# A helical minibinder against ribosomal protein uL23

The surface covered by this binder lies on bacterial uL23, a protein of the large ribosomal subunit. It runs from the N-terminal helix, across a strand and loop, to a second helix, and takes in the C-terminal tail. Aliphatic and aromatic side chains occupy much of it, with charged groups around them. The 89-residue binder meets it mainly through helices 2 and 3.

Target sequence: MHKEKLYTLIKSPMITEKSARAADLNKQYVFKVDLDSNKREIKKAVEELFKVEVLKVTTSIVKGKTKRNRFGTYKRSDYKKAFVTLGKDSEIQFEGIN

Starting binder sequence: SDSEFIEEVREKLEEMKGGDKKELKENFKRIMRDLREMIKGKPNKAELEIILIEFAISFFRAFVDDEKRDELFDKMQEYLDELERLASQ

Backbone model:
Amino acid sequence: MHKEKLYTLIKSPMITEKSARAADLNKQYVFKVDLDSNKREIKKAVEELFKVEVLKVTTSIVKGKTKRNRFGTYKRSDYKKAFVTLGKDSEIQFEGIN
Amino acid sequence: SDSEFIEEVREKLEEMKGGDKKELKENFKRIMRDLREMIKGKPNKAELEIILIEFAISFFRAFVDDEKRDELFDKMQEYLDELERLASQ
């Protein structure tokens, strides 16, 4: 790696602006990540990109549902959530790129 | 002011798009350091940090994907707009 995977594995934070205070206080963040990623890769990516200590990663796959609208049916893509707990003294930094 | 600083960042983003990877990395690190300093002490710092995370994720992707670089830099500009709006609250 695989720097390309490191830089692309985490797709977005999944918390809102209003919930950010709770995330910061509890040092818990939720990210949308690549479906084919595992906990070890997610831990490494978060630690390397944001220069933090990661204490715990759990994951959950959200299945795409078949939805119906006035034009027909379609299926949403599956995605993976990563629930990341940071160390108590960790502060997210952005100097992880090398 | 915050607005003047954000405008400087917008200009820097546009300038750095054509740079090599070393220049992109150095400019990005400086920008993030300065943006973190700007939001320091603000009552809504936690919310502003989420925007910085989105900004950084867009950059990381643009750094390795030349084909999407322009699109991702446009997203970074949109995050600066949101940052400016929320920082003024």

All structures and binding outcomes here are computed, reflecting how a structure prediction model rates each interface, and none is measured. Each variant alters the binder and is compared with the current lead, initially the starting design.

## 1. Positions 25 and 52

With K to M at position 25 and L to I at position 52, predicted binding is essentially unchanged. On helix 2, K25 rests against target I97 and N98, whereas methionine reaches target Y7. On helix 3, L52 meets target F94, but isoleucine finds no consistent partner. Gains and losses may offset each other, and neither change is kept.

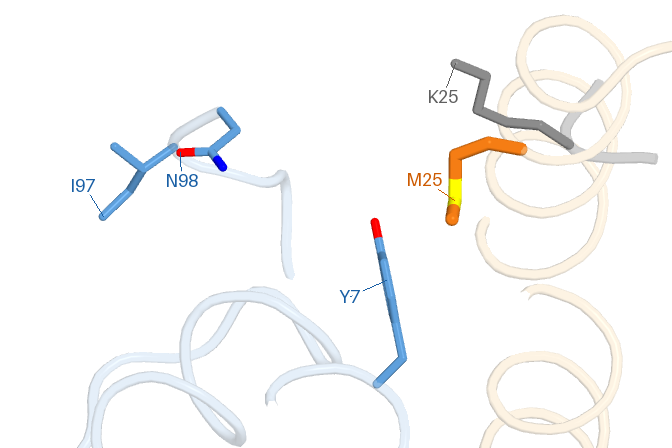
K to M at position 25, near target Y7, I97 and N98; close-ups show the old side chain in gray, the new in orange and target residues in blue. Each close-up shows one of several predicted models, with close polar atoms joined by dashes; the discussion ignores those that don't recur across predictions.

## 2. Position 53

Changing I to T at position 53 gives a far poorer predicted binder. This helix 3 isoleucine sits among target P13, F50, I92 and F94, and with threonine the model cannot place the binder reliably. A smaller, polar side chain probably underfills the hydrophobic site and buries a hydroxyl. I53 stays.

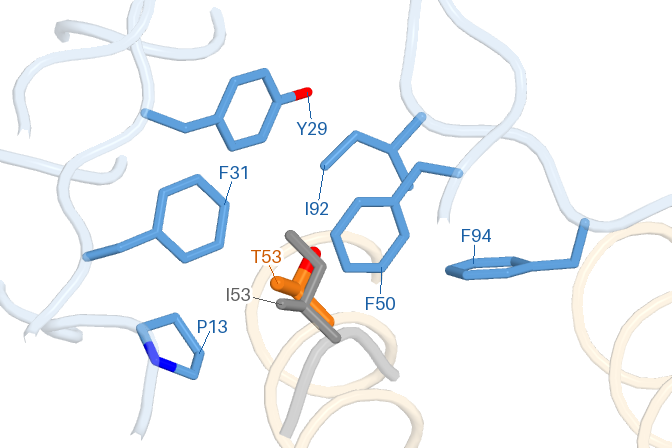
I to T at position 53, with target P13, Y29, F31, F50, I92 and F94.

## 3. Position 64

The variant with V to I at position 64 ranks lower. At the end of helix 3, both side chains lie against target E4 and Y7, so the extra carbon gains no new partner. Distant contacts rearrange, but do not clearly explain the decline. Valine is retained.

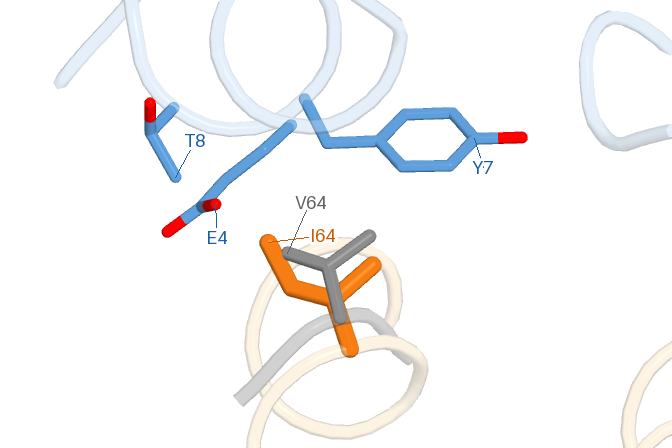
V to I at position 64, beside target E4, Y7 and T8.

## 4. Position 47

Predicted binding is improved by E to L at position 47, and this variant becomes the current lead. Early in helix 3, the glutamate touches target E17 and forms a salt bridge with target R21. Leucine gives up both and settles against target A20. Nonpolar contact may be worth more here than an ion pair that also brings two acids together.

Binder R36 also gains a hydrogen bond to the backbone of target I92, and binder E49 one to target Y29. Both appear in variant 3 as well, so they are unlikely to explain the gain alone.

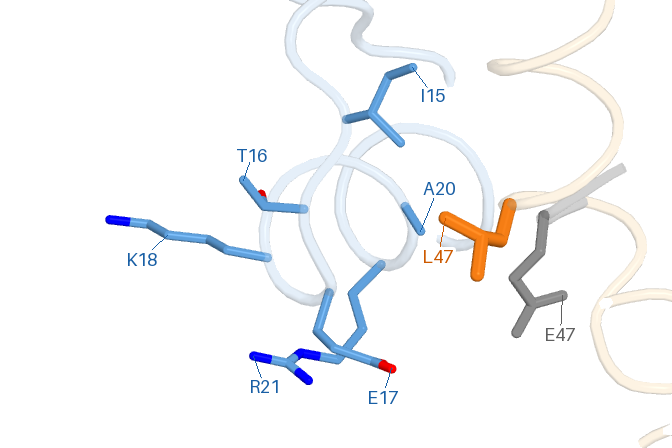
E to L at position 47, with target E17, A20 and R21 among the neighbors.

## 5. Position 57

Replacing I with W at position 57 is expected to make a much weaker binder. In the current lead, this helix 3 isoleucine fits against target I10, S12, F31 and F50. Tryptophan leaves the model without a dependable binding arrangement, probably because its rigid indole is too large for the space. The change is dropped.

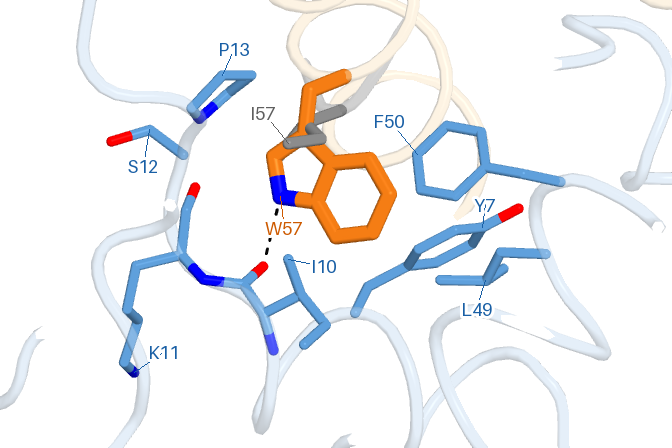
I to W at position 57, with target residues including I10, S12 and F50.

## 6. Position 28

With F to Y at position 28, the design comes out ahead in the prediction and becomes the current lead. The helix 2 phenylalanine only grazes target F94. Tyrosine lies against target F94 and I97 and hydrogen-bonds to the F94 backbone. The added hydroxyl plausibly anchors the target's tail while the ring supplies nonpolar contact.

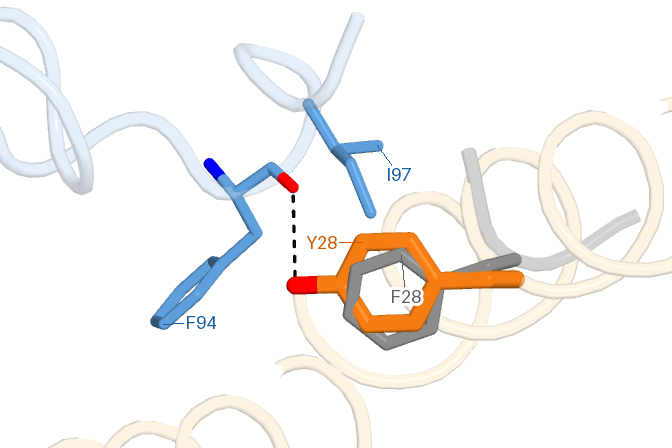
F to Y at position 28, next to target F94 and I97.

## 7. Position 60

Predicted binding is reduced by F to V at position 60. From helix 3, phenylalanine spans target Y7, L49, F50 and I97. Valine keeps the others but falls short of F50, and binder I57 and F63 also lose hydrophobic contacts. The patch appears to need the ring's reach, and F60 remains.

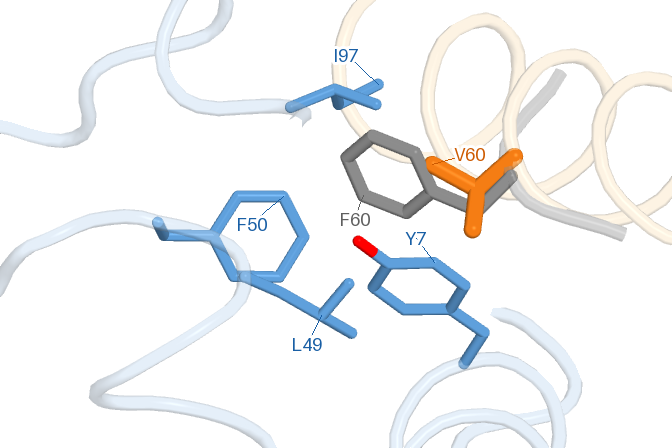
F to V at position 60, amid target Y7, L49, F50 and I97.

## 8. Position 33

Substituting R with V at position 33 yields a poorer predicted binder and is not adopted. Both residues make only marginal contact with target E95 from helix 2, which explains little. Binder I57 loses target I10 and F31, and binder F63 loses target Y7. Removing a positive charge near E95, or putting a β-branched residue in a helix, could contribute.

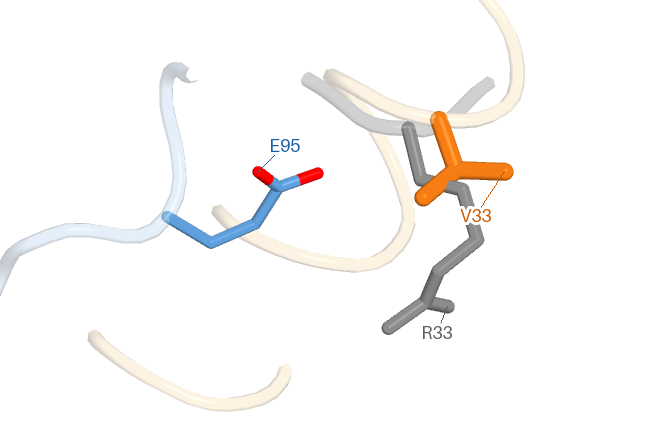
R to V at position 33, near target E95.

## 9. Positions 33 and 47

Combining R to I at position 33 with L to I at position 47 ranks lower, so both are discarded. I33, like arginine, scarcely reaches target E95. I47 keeps leucine's contact with target A20 and adds target I15. The contacts do not account for the decline; it resembles the previous loss of R33, but either change could be responsible.

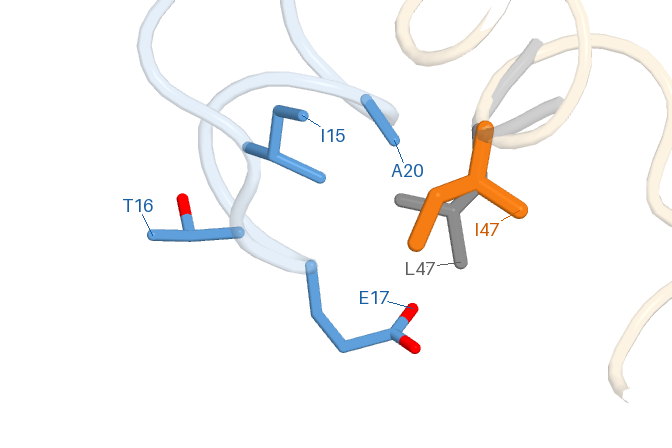
L to I at position 47, with target I15, T16, E17 and A20.

## 10. Positions 25 and 47

The pairing of K to E at position 25 and L to P at position 47 falls far behind in the prediction. E25 largely loses lysine's contact with target I97 and N98, while P47 leaves target A20 and has no stable partner. Proline lacks a backbone NH and may distort helix 3, consistent with binder I51 losing target I15 and binder I53 losing target F31. The charge reversal may also matter, and neither change is kept.

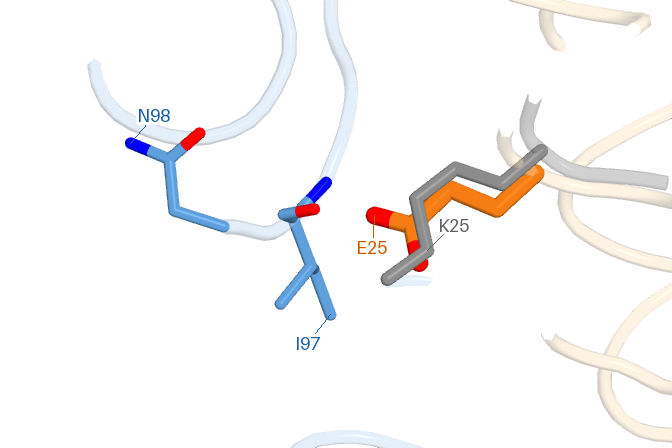
K to E at position 25, near target I97 and N98.

## 11. Positions 54 and 58

Together, E to D at position 54 and S to K at position 58 give a better predicted binder, which becomes the current lead. Both sit on helix 3. The shorter aspartate keeps glutamate's contacts with target P13 and I15 and adds target S12. Serine has no regular partner, whereas the longer lysine hydrogen-bonds to the backbone of target K11. Binder R33 also forms a salt bridge with target E95. A closer polar fit along the strand may explain the gain, though the two contributions cannot be separated.

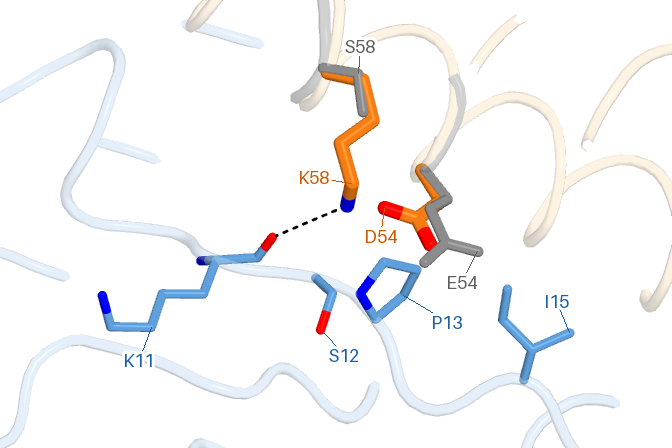
E to D at position 54 and S to K at position 58, along target K11, S12, P13 and I15.

## 12. Positions 32 and 61

The variant carrying M to V at position 32 and R to H at position 61 ranks about level with the current lead, which stands. On helix 2, valine preserves methionine's contact with target F94. On helix 3, arginine touches target T8 but sits near the like charge of target K11. Histidine touches both and hydrogen-bonds to the backbone of target I10, yet this apparently better match brings the pair no net benefit.

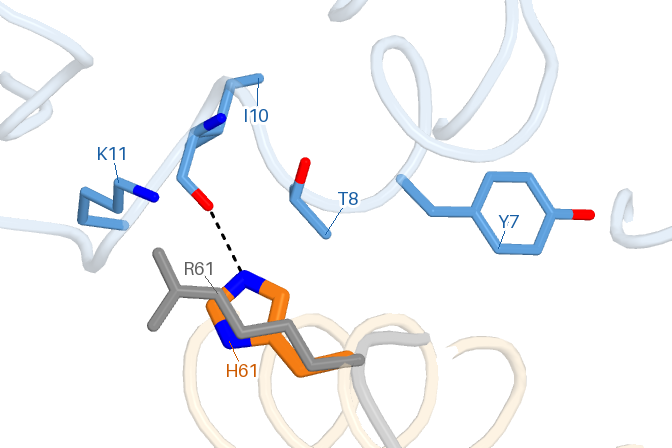
R to H at position 61, with target Y7, T8, I10 and K11.

## 13. Position 49

With E to K at position 49, the design is expected to be a weaker binder. The helix 3 glutamate hydrogen-bonds to target Y29 despite lying near the negative target E91. Lysine forms a salt bridge with E91, but the Y29 bond disappears, as does the bridge from binder R33 to target E95. These losses seem to outweigh the new ion pair, and E49 stays.

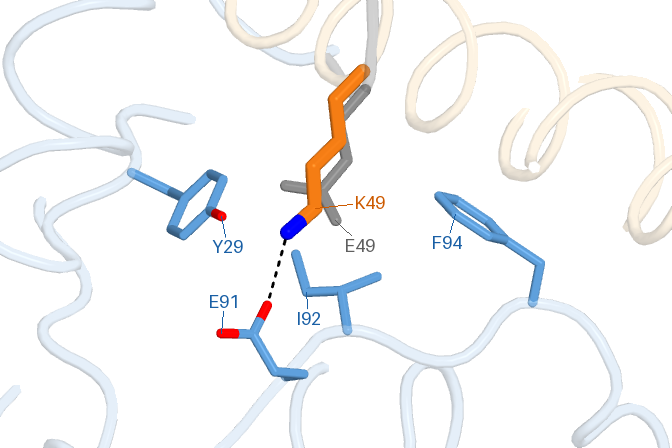
E to K at position 49, with target Y29, E91, I92 and F94.

## 14. Position 65

Changing D to N at position 65 leaves predicted binding about the same. Neither residue engages the target consistently from this loop after helix 3, so the charge probably matters little. The current lead is kept.

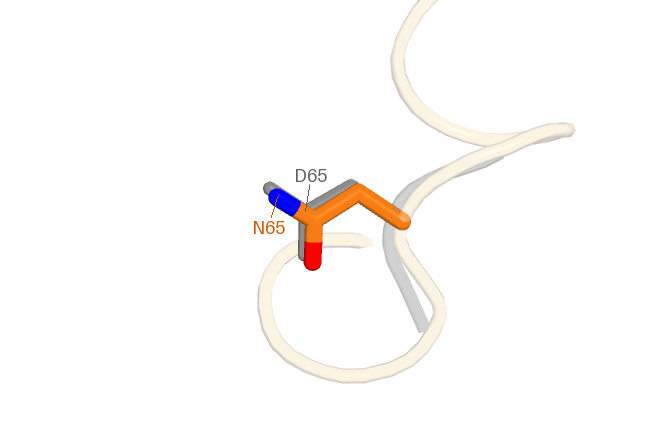
D to N at position 65, with no target residue close enough to be drawn.

## 15. Position 32

On its own, M to V at position 32 comes out roughly even in the prediction and is not carried forward. Either side chain meets target F94, suggesting that a smaller hydrophobe suffices. This also implies that histidine 61 in variant 12 is close to neutral.

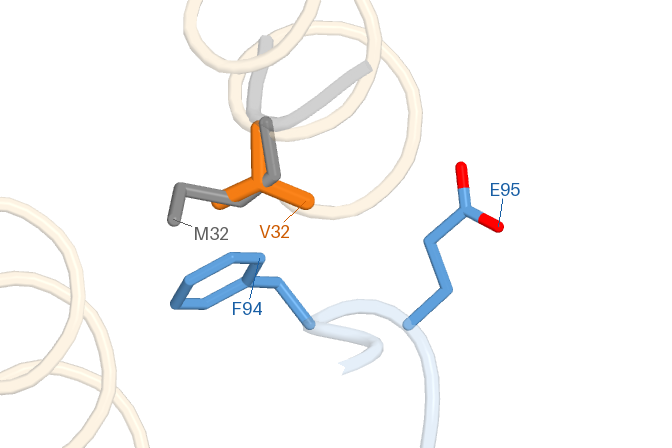
M to V at position 32, beside target F94 and E95.

## 16. Position 36

The design with R to L at position 36 is a poorer predicted binder. From helix 2, arginine lies against target F94 and hydrogen-bonds to the backbone of target I92. Leucine keeps only the nonpolar contact, and binder E49 loses its bond to target Y29. The arginine probably supports this polar network, and it is retained.

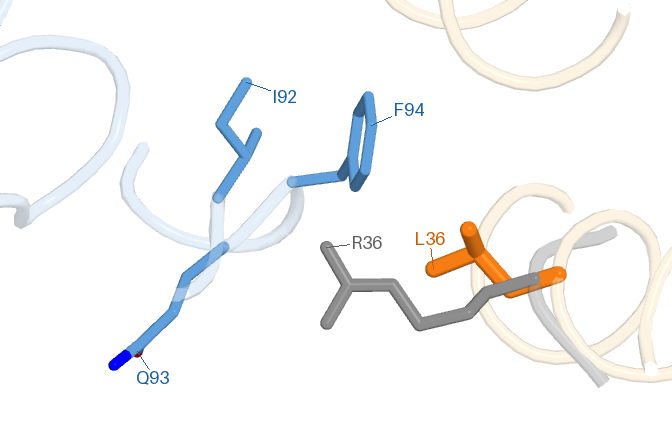
R to L at position 36, with target I92, Q93 and F94.

## 17. Positions 29 and 63

Making K to H at position 29 and F to I at position 63 reduces predicted binding, so neither is kept. On helix 2, histidine retains lysine's contacts with target E95 and I97 and adds a hydrogen bond to the I97 backbone. On helix 3, phenylalanine bridges target Y7 and I97, while isoleucine merely brushes I97. The bridge from binder R33 to target E95 also goes. Lost aromatic packing is a plausible cause, but neither change is tested alone.

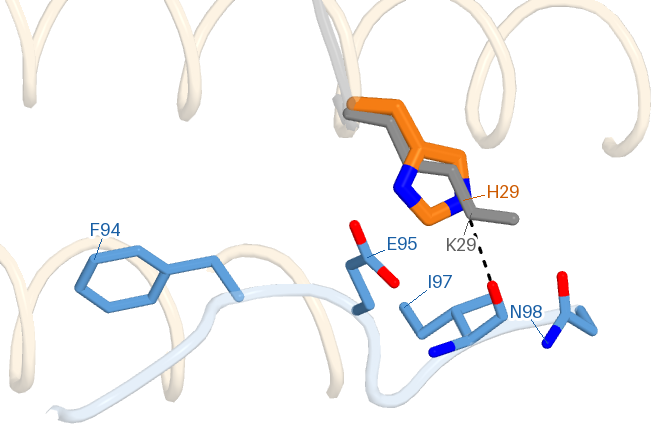
K to H at position 29, with target F94, E95, I97 and N98.

## The resulting design

The best design is variant 11, which carries F to Y at position 28, E to L at 47, E to D at 54 and S to K at 58. It ranks far higher than the starting design, and its interface is predicted with confidence.

Final binder sequence: SDSEFIEEVREKLEEMKGGDKKELKENYKRIMRDLREMIKGKPNKALLEIILIDFAIKFFRAFVDDEKRDELFDKMQEYLDELERLASQ

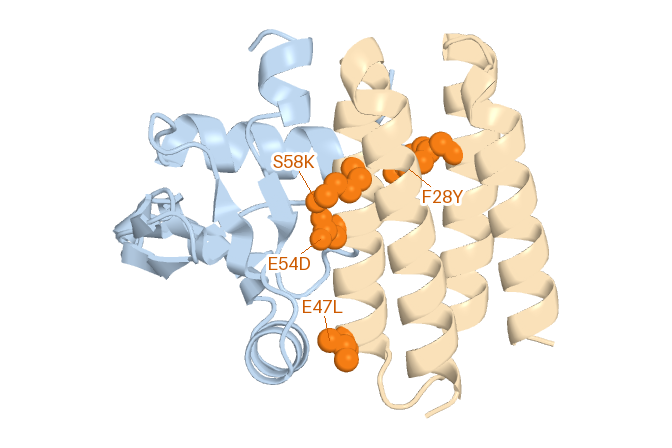
The final complex, with the target in pale blue, the binder in pale orange and side chains that differ from the start as orange spheres.

## What the target asks of a binder

The predictions favor a well-fitted hydrophobic face on helix 3. Binder I53 and I57 fill the region around target F31 and F50, F60 extends the packing to target Y7, and L47 covers target A20. Valine is preferred to isoleucine at position 64, and an aromatic at 63 may help.

Around this face, they favor hydrogen bonds to the target's backbone: binder Y28 to F94, R36 to I92, and K58, introduced alongside D54, to K11. Binder E49 near target Y29 and binder R33 near target E95 are also worth preserving, while positions 32, 61 and 65 tolerate the changes tried.

The predictions disfavor a small polar residue at 53, a bulky one at 57, a shortened one at 60 and probably proline at 47. They also caution against designing by charge pairing alone: a salt bridge is lost in a higher-ranked variant at position 47 and gained in a lower-ranked one at position 49.